# Mutating a minibinder against a bacterial PilZ domain-containing protein

Target, a PilZ domain-containing protein (possibly a single domain of it): MRRTSLTGSERRTTQRFSMRLPLTVRWTTGAAVGETSTESRDVSSRGVYFFLSKDVKEGSPVEILLTLPNEITLAGPVRVRCLGRVQRTEPREEGAVGVVAAIERYEFLRSEE

Starting binder: QALFKYLKSKKNPKEILEEFKSFLEFFGSGLESLYEQYKEEQDEEILELFIKLFNGYNKYFAKFEELLKKYKKQ

In silico complex, binder last:
Amino acid sequence: MRRTSLTGSERRTTQRFSMRLPLTVRWTTGAAVGETSTESRDVSSRGVYFFLSKDVKEGSPVEILLTLPNEITLAGPVRVRCLGRVQRTEPREEGAVGVVAAIERYEFLRSEE
Amino acid sequence: QALFKYLKSKKNPKEILEEFKSFLEFFGSGLESLYEQYKEEQDEEILELFIKLFNGYNKYFAKFEELLKKYKKQ
Repeated sequence: MRRTSLTGSERRTTQRFSMRLPLTVRWTTGAAVGETSTESRDVSSRGVYFFLSKDVKEGSPVEILLTLPNEITLAGPVRVRCLGRVQRTEPREEGAVGVVAAIERYEFLRSEE
Repeated sequence: QALFKYLKSKKNPKEILEEFKSFLEFFGSGLESLYEQYKEEQDEEILELFIKLFNGYNKYFAKFEELLKKYKKQ
């Protein structure tokens, strides 16, 4: 079946929705693993834009834990584990880096995880 | 609430409807993924989450229909 359960191409222009959501990002650099808490600038069904204080290589695998608050879900906070890869990066002010990650798989977490 | 405050900051009815529609599509895609997860895992807690979120989606959809009707009269 579909490895990516997302088919955003049918929408022609996948709308990025500006949402500042807290998230934890984990990525791999060689044998080392980086991890930080940051926030998104925007999200869509196929990707997340977020900020880092250091550069990452395109294609690097990333794991993103994000929380959709009750104000969005109307069903309490919902935590989602997203697995994906860095699609591209953008330099930002003061050494910050904007990162676009393409999401390849989602996993909704149970309330006790 | 927060979504409606954001939408009300937009003065153009077409822009409001487009943003709301995009939000509904985003929400709906999440529901599809969540149901696929339930089918794969057969976890009743995941099904309970789907039901709660589907109710939220229905509330948003009803509001969107209200706005669509309101702005079509203009």

All structures and outcomes here are computed predictions rather than measurements, and real binding may differ.

## Design 1: I46V + G56P

The starting binder is the first working design. In its third helix, I46 grazes target F108 and R110, and G56 grazes target T73 and L74. The predicted effect of I46V + G56P is to reduce binding.

V46 packs against target R110 and P56 against target T73 and L74, but binder F27, L53 and K59 lose contacts with target T73, A75 and L74, respectively. Proline may distort the helix and unsettle its neighbors.

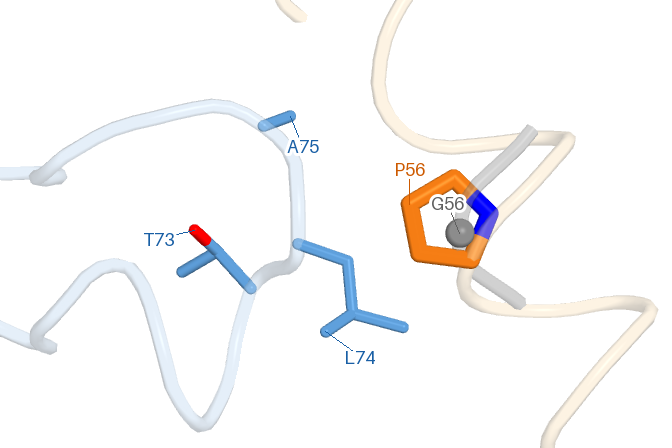
G56P beside target T73, L74 and A75, with the old side chain gray, the new one orange and target residues blue. Here and below, any dashes link polar atoms that lie close in one sampled model; the text counts only contacts that most of the models share.

## Design 2: L34F + Q37G

In the binder's second helix, L34 rests on target F108, while Q37 lies against target E107 and F108 and hydrogen-bonds to the latter's backbone. Versus the working design, the L34F + Q37G variant is predicted to be a much weaker binder.

It cannot be placed reliably on the target. Glycine removes the hydrogen-bonding side chain and phenylalanine may crowd the site, so either could be responsible.

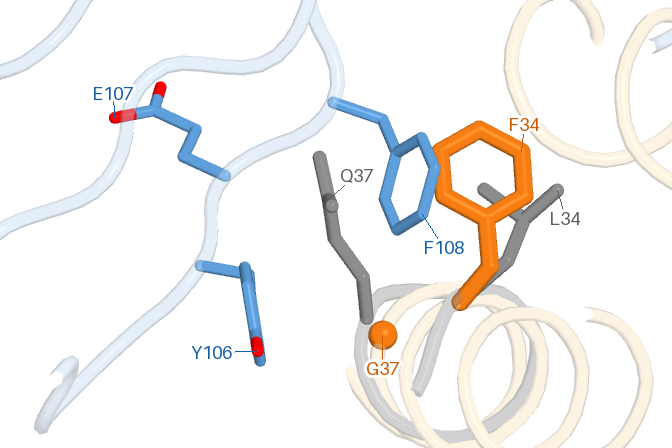
Q37G and L34F laid onto the earlier pose, near target Y106, E107 and F108.

## Design 3: F27Y + D43N

Binder F27, in helix 2, touches target T73, and the binder's loop residue D43 forms a salt bridge with target R110. Compared with the working design, the binder carrying F27Y + D43N shows a loss of modelled affinity.

Y27 adds a hydrogen bond to the backbone of target T73, but neutral N43 only brushes target R110. The lost charge pairing may outweigh the new bond.

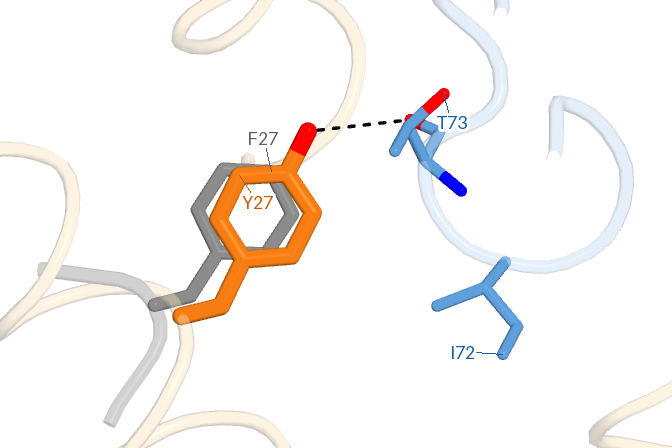
F27Y next to target I72 and T73.

## Design 4: E25R + Q37V + D43S + K52R

Binder Q37 bonds to the backbone of target F108, and D43 pairs with target R110. E25 has no steady partner, and K52 skims target A75. Predicted binding with these four mutations worsens sharply.

No dependable complex emerges. Removing the hydrogen bond and the salt bridge together is a plausible cause, though the arginines may contribute.

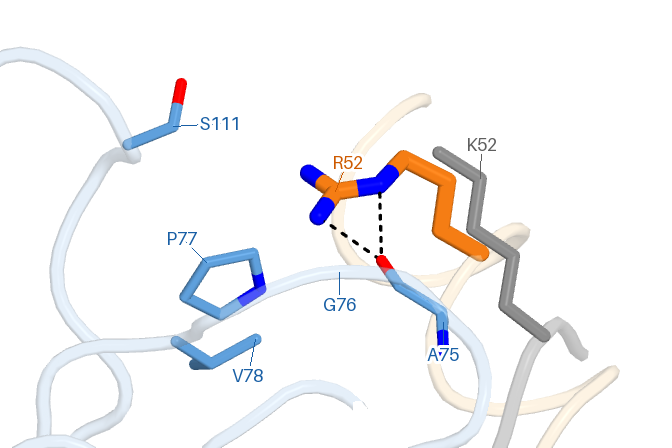
K52R near target A75, G76, P77 and V78.

## Design 5: E40Y + G56F

Binder E40, late in helix 2, makes no lasting target contact, while G56 lies just within reach of target T73 and L74. What E40Y + G56F is expected to do is greatly reduce binding.

The binding mode becomes uncertain. Both designs that replace G56 fare worse, which suggests limited room there, although neither changes it alone.

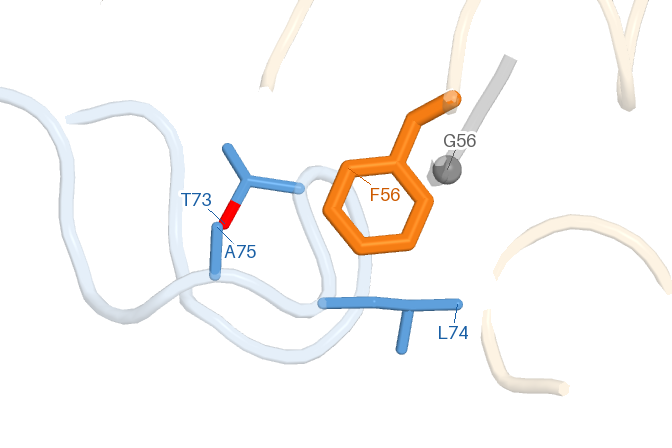
G56F alongside target T73, L74 and A75.

## Design 6: F23M + S33A + L53F + K59M

In binder helix 2, F23 sits against target F17 and I72, and S33 brushes target Y106 and F108. In helix 3, L53 meets target T73, A75 and V78, and K59 meets target L74. Against the working design, this variant is computed to be far weaker.

Its position on the target is unresolved. Losing a ring at 23 and adding one at 53 may spoil the fit of two largely nonpolar patches.

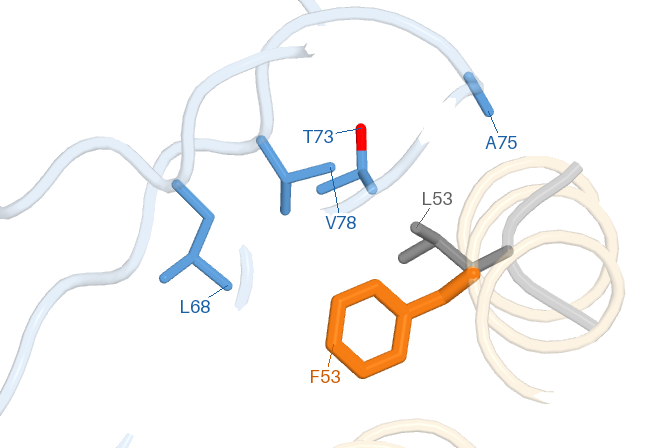
L53F among target L68, T73, A75 and V78.

## Design 7: S22G + L34V + L53T + Y60A

Binder S22 touches target Q15, L34 touches target F108, and L53 covers target T73, A75 and V78. Y60, in helix 3, rests on target L74 and hydrogen-bonds to the backbone of target E71 and I72. Relative to the working design, the mutant shows a large loss of predicted affinity.

There is no trustworthy pose to inspect. Every replacement is smaller, so the likely cost is thinner packing together with the loss of Y60's hydrogen bonds.

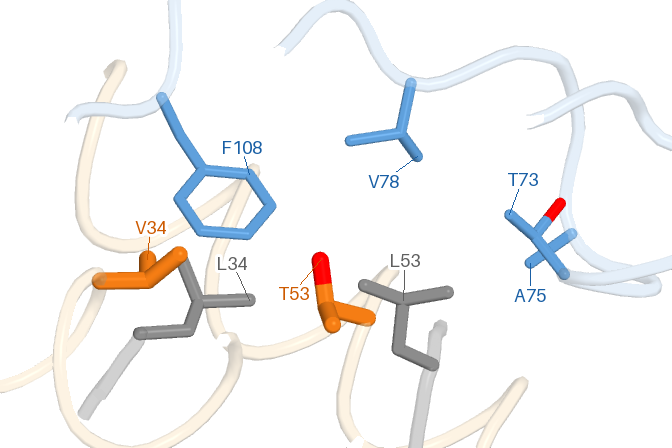
L53T and L34V with target T73, A75, V78 and F108.

## Design 8: E19T + F26W + F27N + Y60H

Along binder helix 2, E19 grazes target Q15 and F17, F26 touches target S44, and F27 touches target T73. Y60 bonds to the backbone of target E71 and I72. Modelled binding with this set worsens.

W26 reaches target F17, M19, V43 and S45. However, T19 and N27 have no steady partners, and H60 lacks the bond to target E71. These losses may cancel whatever the larger ring offers.

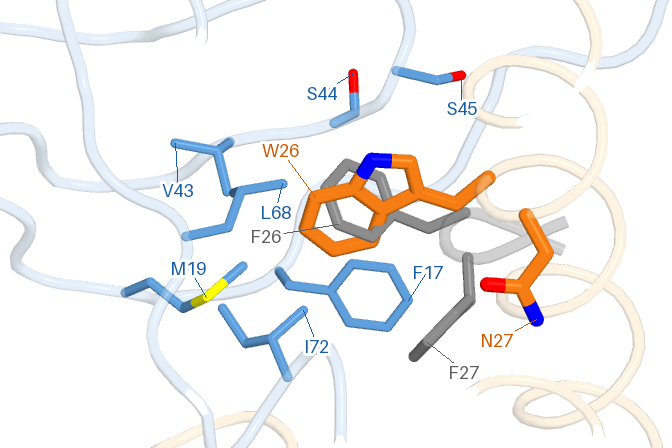
F26W and F27N near target F17, M19, V43, S45 and I72.

## Design 9: E19K + L49A

Binder E19 lightly touches target Q15 and F17, while L49, in helix 3, nestles against target V78 and F108. In the prediction, E19K + L49A cuts binding severely.

The variant finds no convincing placement. Alanine probably leaves a hydrophobic gap where leucine sat, but the charge reversal at 19 cannot be ruled out.

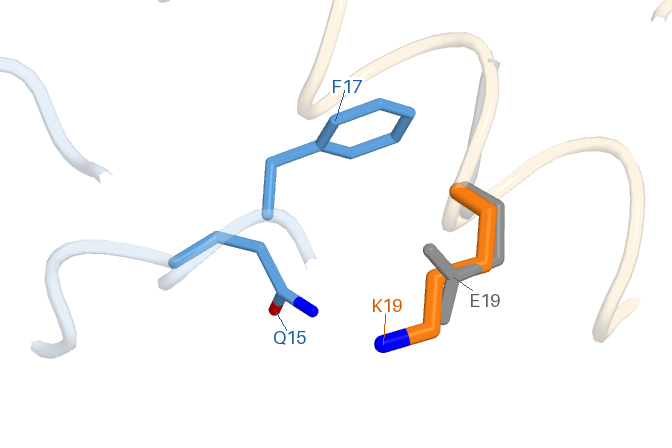
E19K overlaid on the earlier pose, beside target Q15 and F17.

## Design 10: E25Q + Q37L

Binder E25 has no regular contact, whereas Q37 hydrogen-bonds to the backbone of target F108. Versus the working design, the E25Q + Q37L variant is expected to be much the weaker binder.

No reliable pose results. Leucine is close to glutamine in size but lacks its amide. Together with the glycine and valine variants, this points to the hydrogen bond, though position 37 never changes alone.

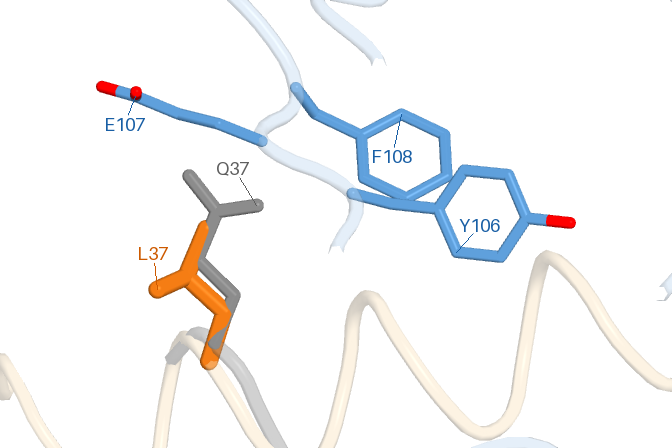
Q37L superimposed on the earlier pose, with target Y106, E107 and F108.

## Design 11: E25L + E45R

Binder E45, near the start of helix 3, lies against target R110, and E25 lacks a stable partner. Next to the working design, the binder carrying E25L + E45R shows a steep drop in computed affinity.

The complex is too uncertain to assign contacts. An arginine at 45 would plausibly repel target R110.

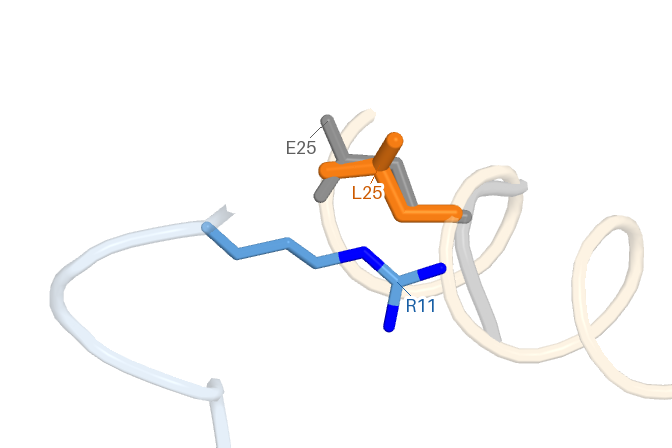
E25L laid onto the earlier pose, near target R11.

## Design 12: E19R + F27L + S33A + K52E

Binder F27 leans on target T73. The others make only glancing contacts: E19 with target Q15 and F17, S33 with target Y106 and F108, and K52 with target A75. Binding with these mutations is predicted to worsen greatly.

The binder has no well-defined placement. Losing the F27 ring may matter, but the old contacts do not explain so large a drop.

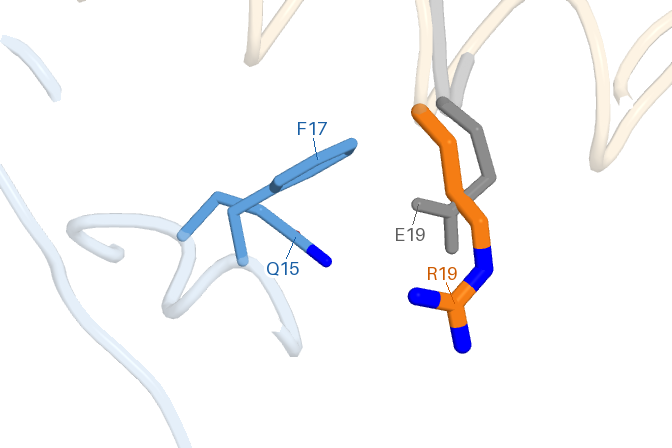
E19R overlaid on the earlier pose, by target Q15 and F17.

## Design 13: S22G + F26W

Binder S22 and F26, a turn apart in helix 2, touch target Q15 and S44, respectively. What S22G + F26W does is boost predicted binding, and this becomes the working design.

W26 keeps target S44 and spreads across target F17, M19, V43, L68 and I72, while G22 only skims target Q15 and F17. The broad indole probably fills a hydrophobic hollow, perhaps with glycine making room. Each mutation also appears in a weaker design (7 and 8), so the accompanying changes matter.

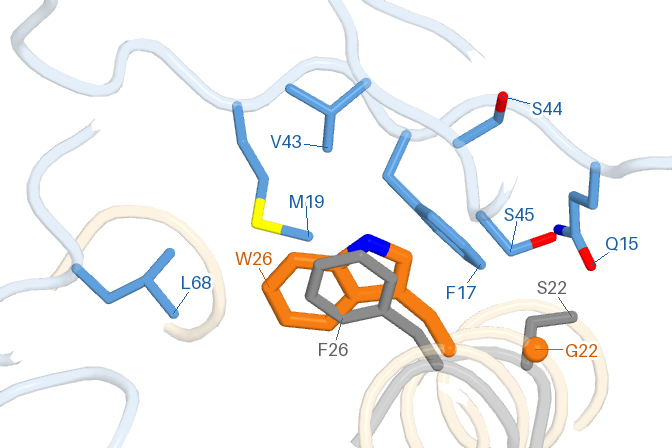
F26W and S22G amid target Q15, F17, M19, V43, S44 and L68.

## Design 14: L3V + F27S

Binder L3, in helix 1, has no persistent target contact, and F27 rests on target T73. Versus the new working design, the L3V + F27S variant is predicted to be far weaker.

Its pose cannot be trusted. Both mutations remove hydrophobic bulk, which might loosen the binder's own fold as well as the interface.

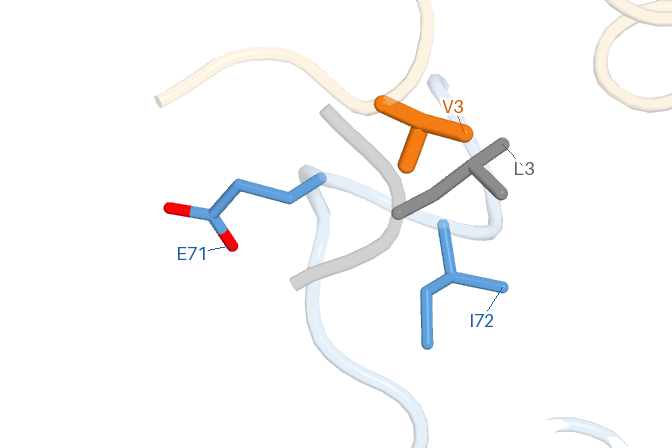
L3V with target E71 and I72.

## Design 15: W26V + G28S

Binder W26 spans target F17, M19, V43, S44, L68 and I72, while G28 has no steady partner. Compared with the working design, the binder carrying W26V + G28S loses predicted affinity.

V26 retains only target F17, S28 gains no stable contact, and the pose shifts. Valine appears too small for this hollow.

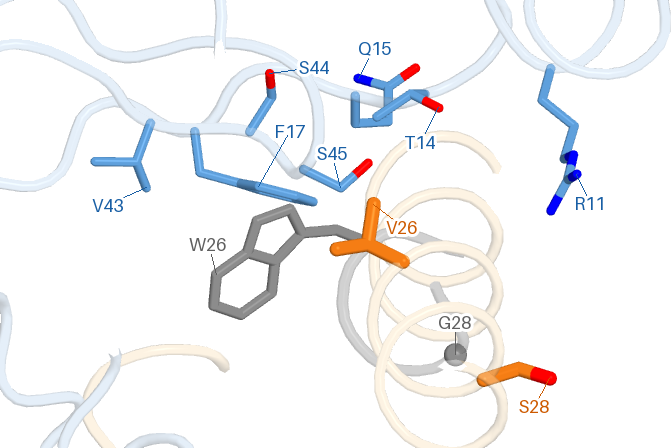
W26V and G28S near target Q15, F17, V43, S44 and S45.

## Design 16: Y6M + L7F + S29L + G30L

In binder helix 1, Y6 touches target S18 and L7 has no regular contact. In helix 2, S29 and G30 just reach target S45 and F108, respectively. Computed binding with these mutations improves, and all four join the working design.

L29 packs against target S45 and Y106, and L30 against target Y106 and F108, while M6 and F7 make only faint contacts. Elsewhere, gains include binder A2 on target E71 and W26 on target L21, though F27 leaves target T73 and L53 leaves target V78. Leucines covering the target's aromatic rings are the likeliest benefit, but no variant isolates them.

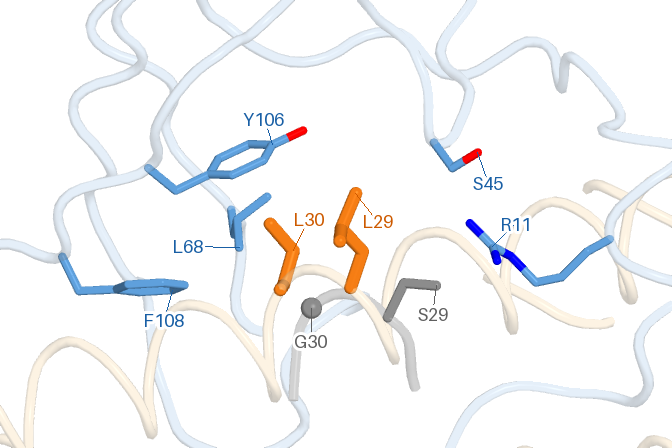
G30L and S29L beside target S45, Y106 and F108.

## Design 17: E25S + E32Q

In binder helix 2, E25 now touches target S45, and E32 has no lasting contact. Versus the working design, the E25S + E32Q variant is predicted to be about as good a binder, and it is not carried forward.

Neither new residue engages the target steadily, while binder F7 settles onto target F17. These two negative charges seem dispensable.

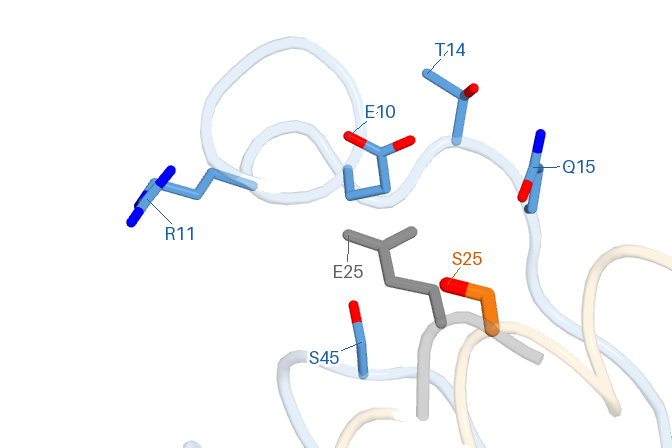
E25S near target R11, T14, Q15 and S45.

## Design 18: E45K + L53Y

Binder E45 lies along target R110 and hydrogen-bonds to the backbone and side chain of target S111. L53 touches target T73. Relative to the working design, the binder carrying E45K + L53Y shows a large loss of modelled affinity.

K45 loses its hold on the target. Y53 still meets target T73, but binder A2, W26 and L49 lose target E71, L21 and V78, respectively. Charge repulsion at 45 and crowding at 53 would both fit, echoing designs 11 and 6.

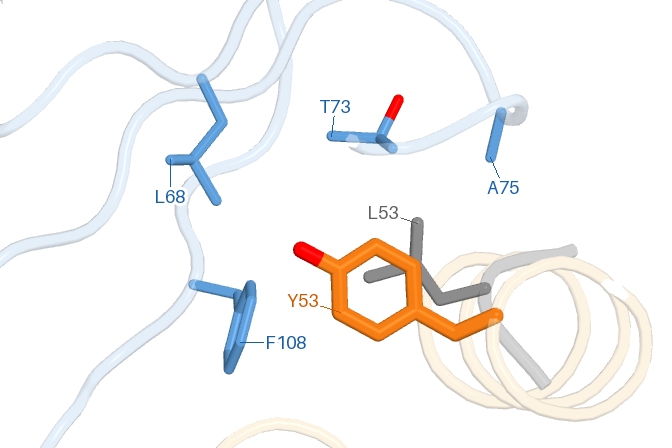
L53Y among target L68, T73, A75 and F108.

## Design 19: E18Q + E19I + K21F + E45G

In binder helix 2, E18 grazes target Q15, E19 rests on target F17, and K21 has no steady partner. E45 engages target R110 and S111. Predicted binding with this set worsens.

Q18 and I19 touch the target only lightly, and F21 finds no stable contact. G45 cannot keep the hydrogen bonds to target S111, which may cost more than binder W26 and F27 gain on target I72 and T73.

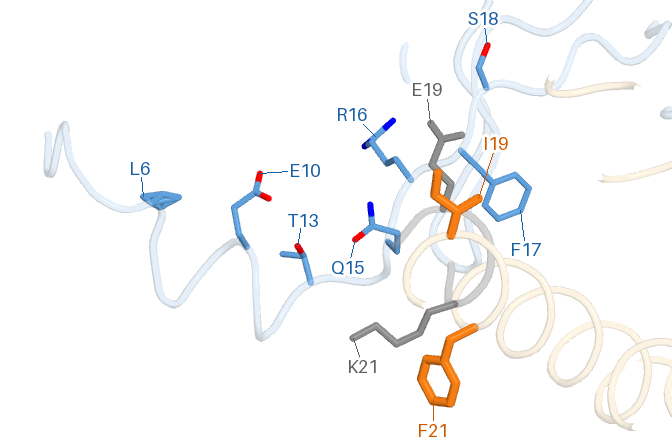
E19I and K21F near target Q15, R16, F17 and S18.

## Final design: Y6M + L7F + S22G + F26W + S29L + G30L

Design 16, which includes the mutations of design 13, is the best overall. Its interface is modelled with confidence, and it is predicted to bind far better than the start.

Final binder: QALFKMFKSKKNPKEILEEFKGFLEWFGLLLESLYEQYKEEQDEEILELFIKLFNGYNKYFAKFEELLKKYKKQ

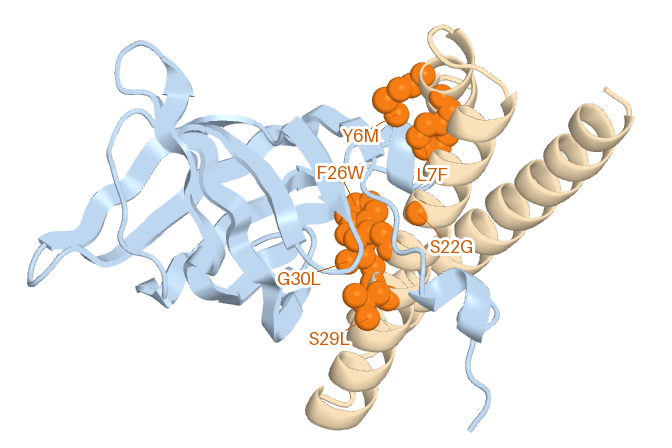
The whole final complex, with the target pale blue, the binder pale orange and side chains that differ from the start as orange spheres.

## What this target wants from a binder

The predictions favor a broad hydrophobic face on binder helix 2, although mutations always come in groups and individual roles are inferred. Tryptophan at 26 suits the hollow around target F17, L21, V43 and L68, with F23 alongside. Leucines at 29, 30 and 34 together cover target Y106 and F108. In helix 3, leucine suits both 49, against target V78 and F108, and 53, against target T73.

They also favor keeping the binder's polar anchors: Q37 for the backbone of target F108, Y60 for the backbone of target E71 and I72, and acidic D43 and E45 for target R110 and S111. The charges at binder 25 and 32 appear optional.

The predictions disfavor designs that put a positive charge at binder 45, an aromatic ring at 53, or proline or phenylalanine at 56. The same goes for those that shrink 26 or 49, replace F27, or strip a polar anchor of its hydrogen bonds or charge.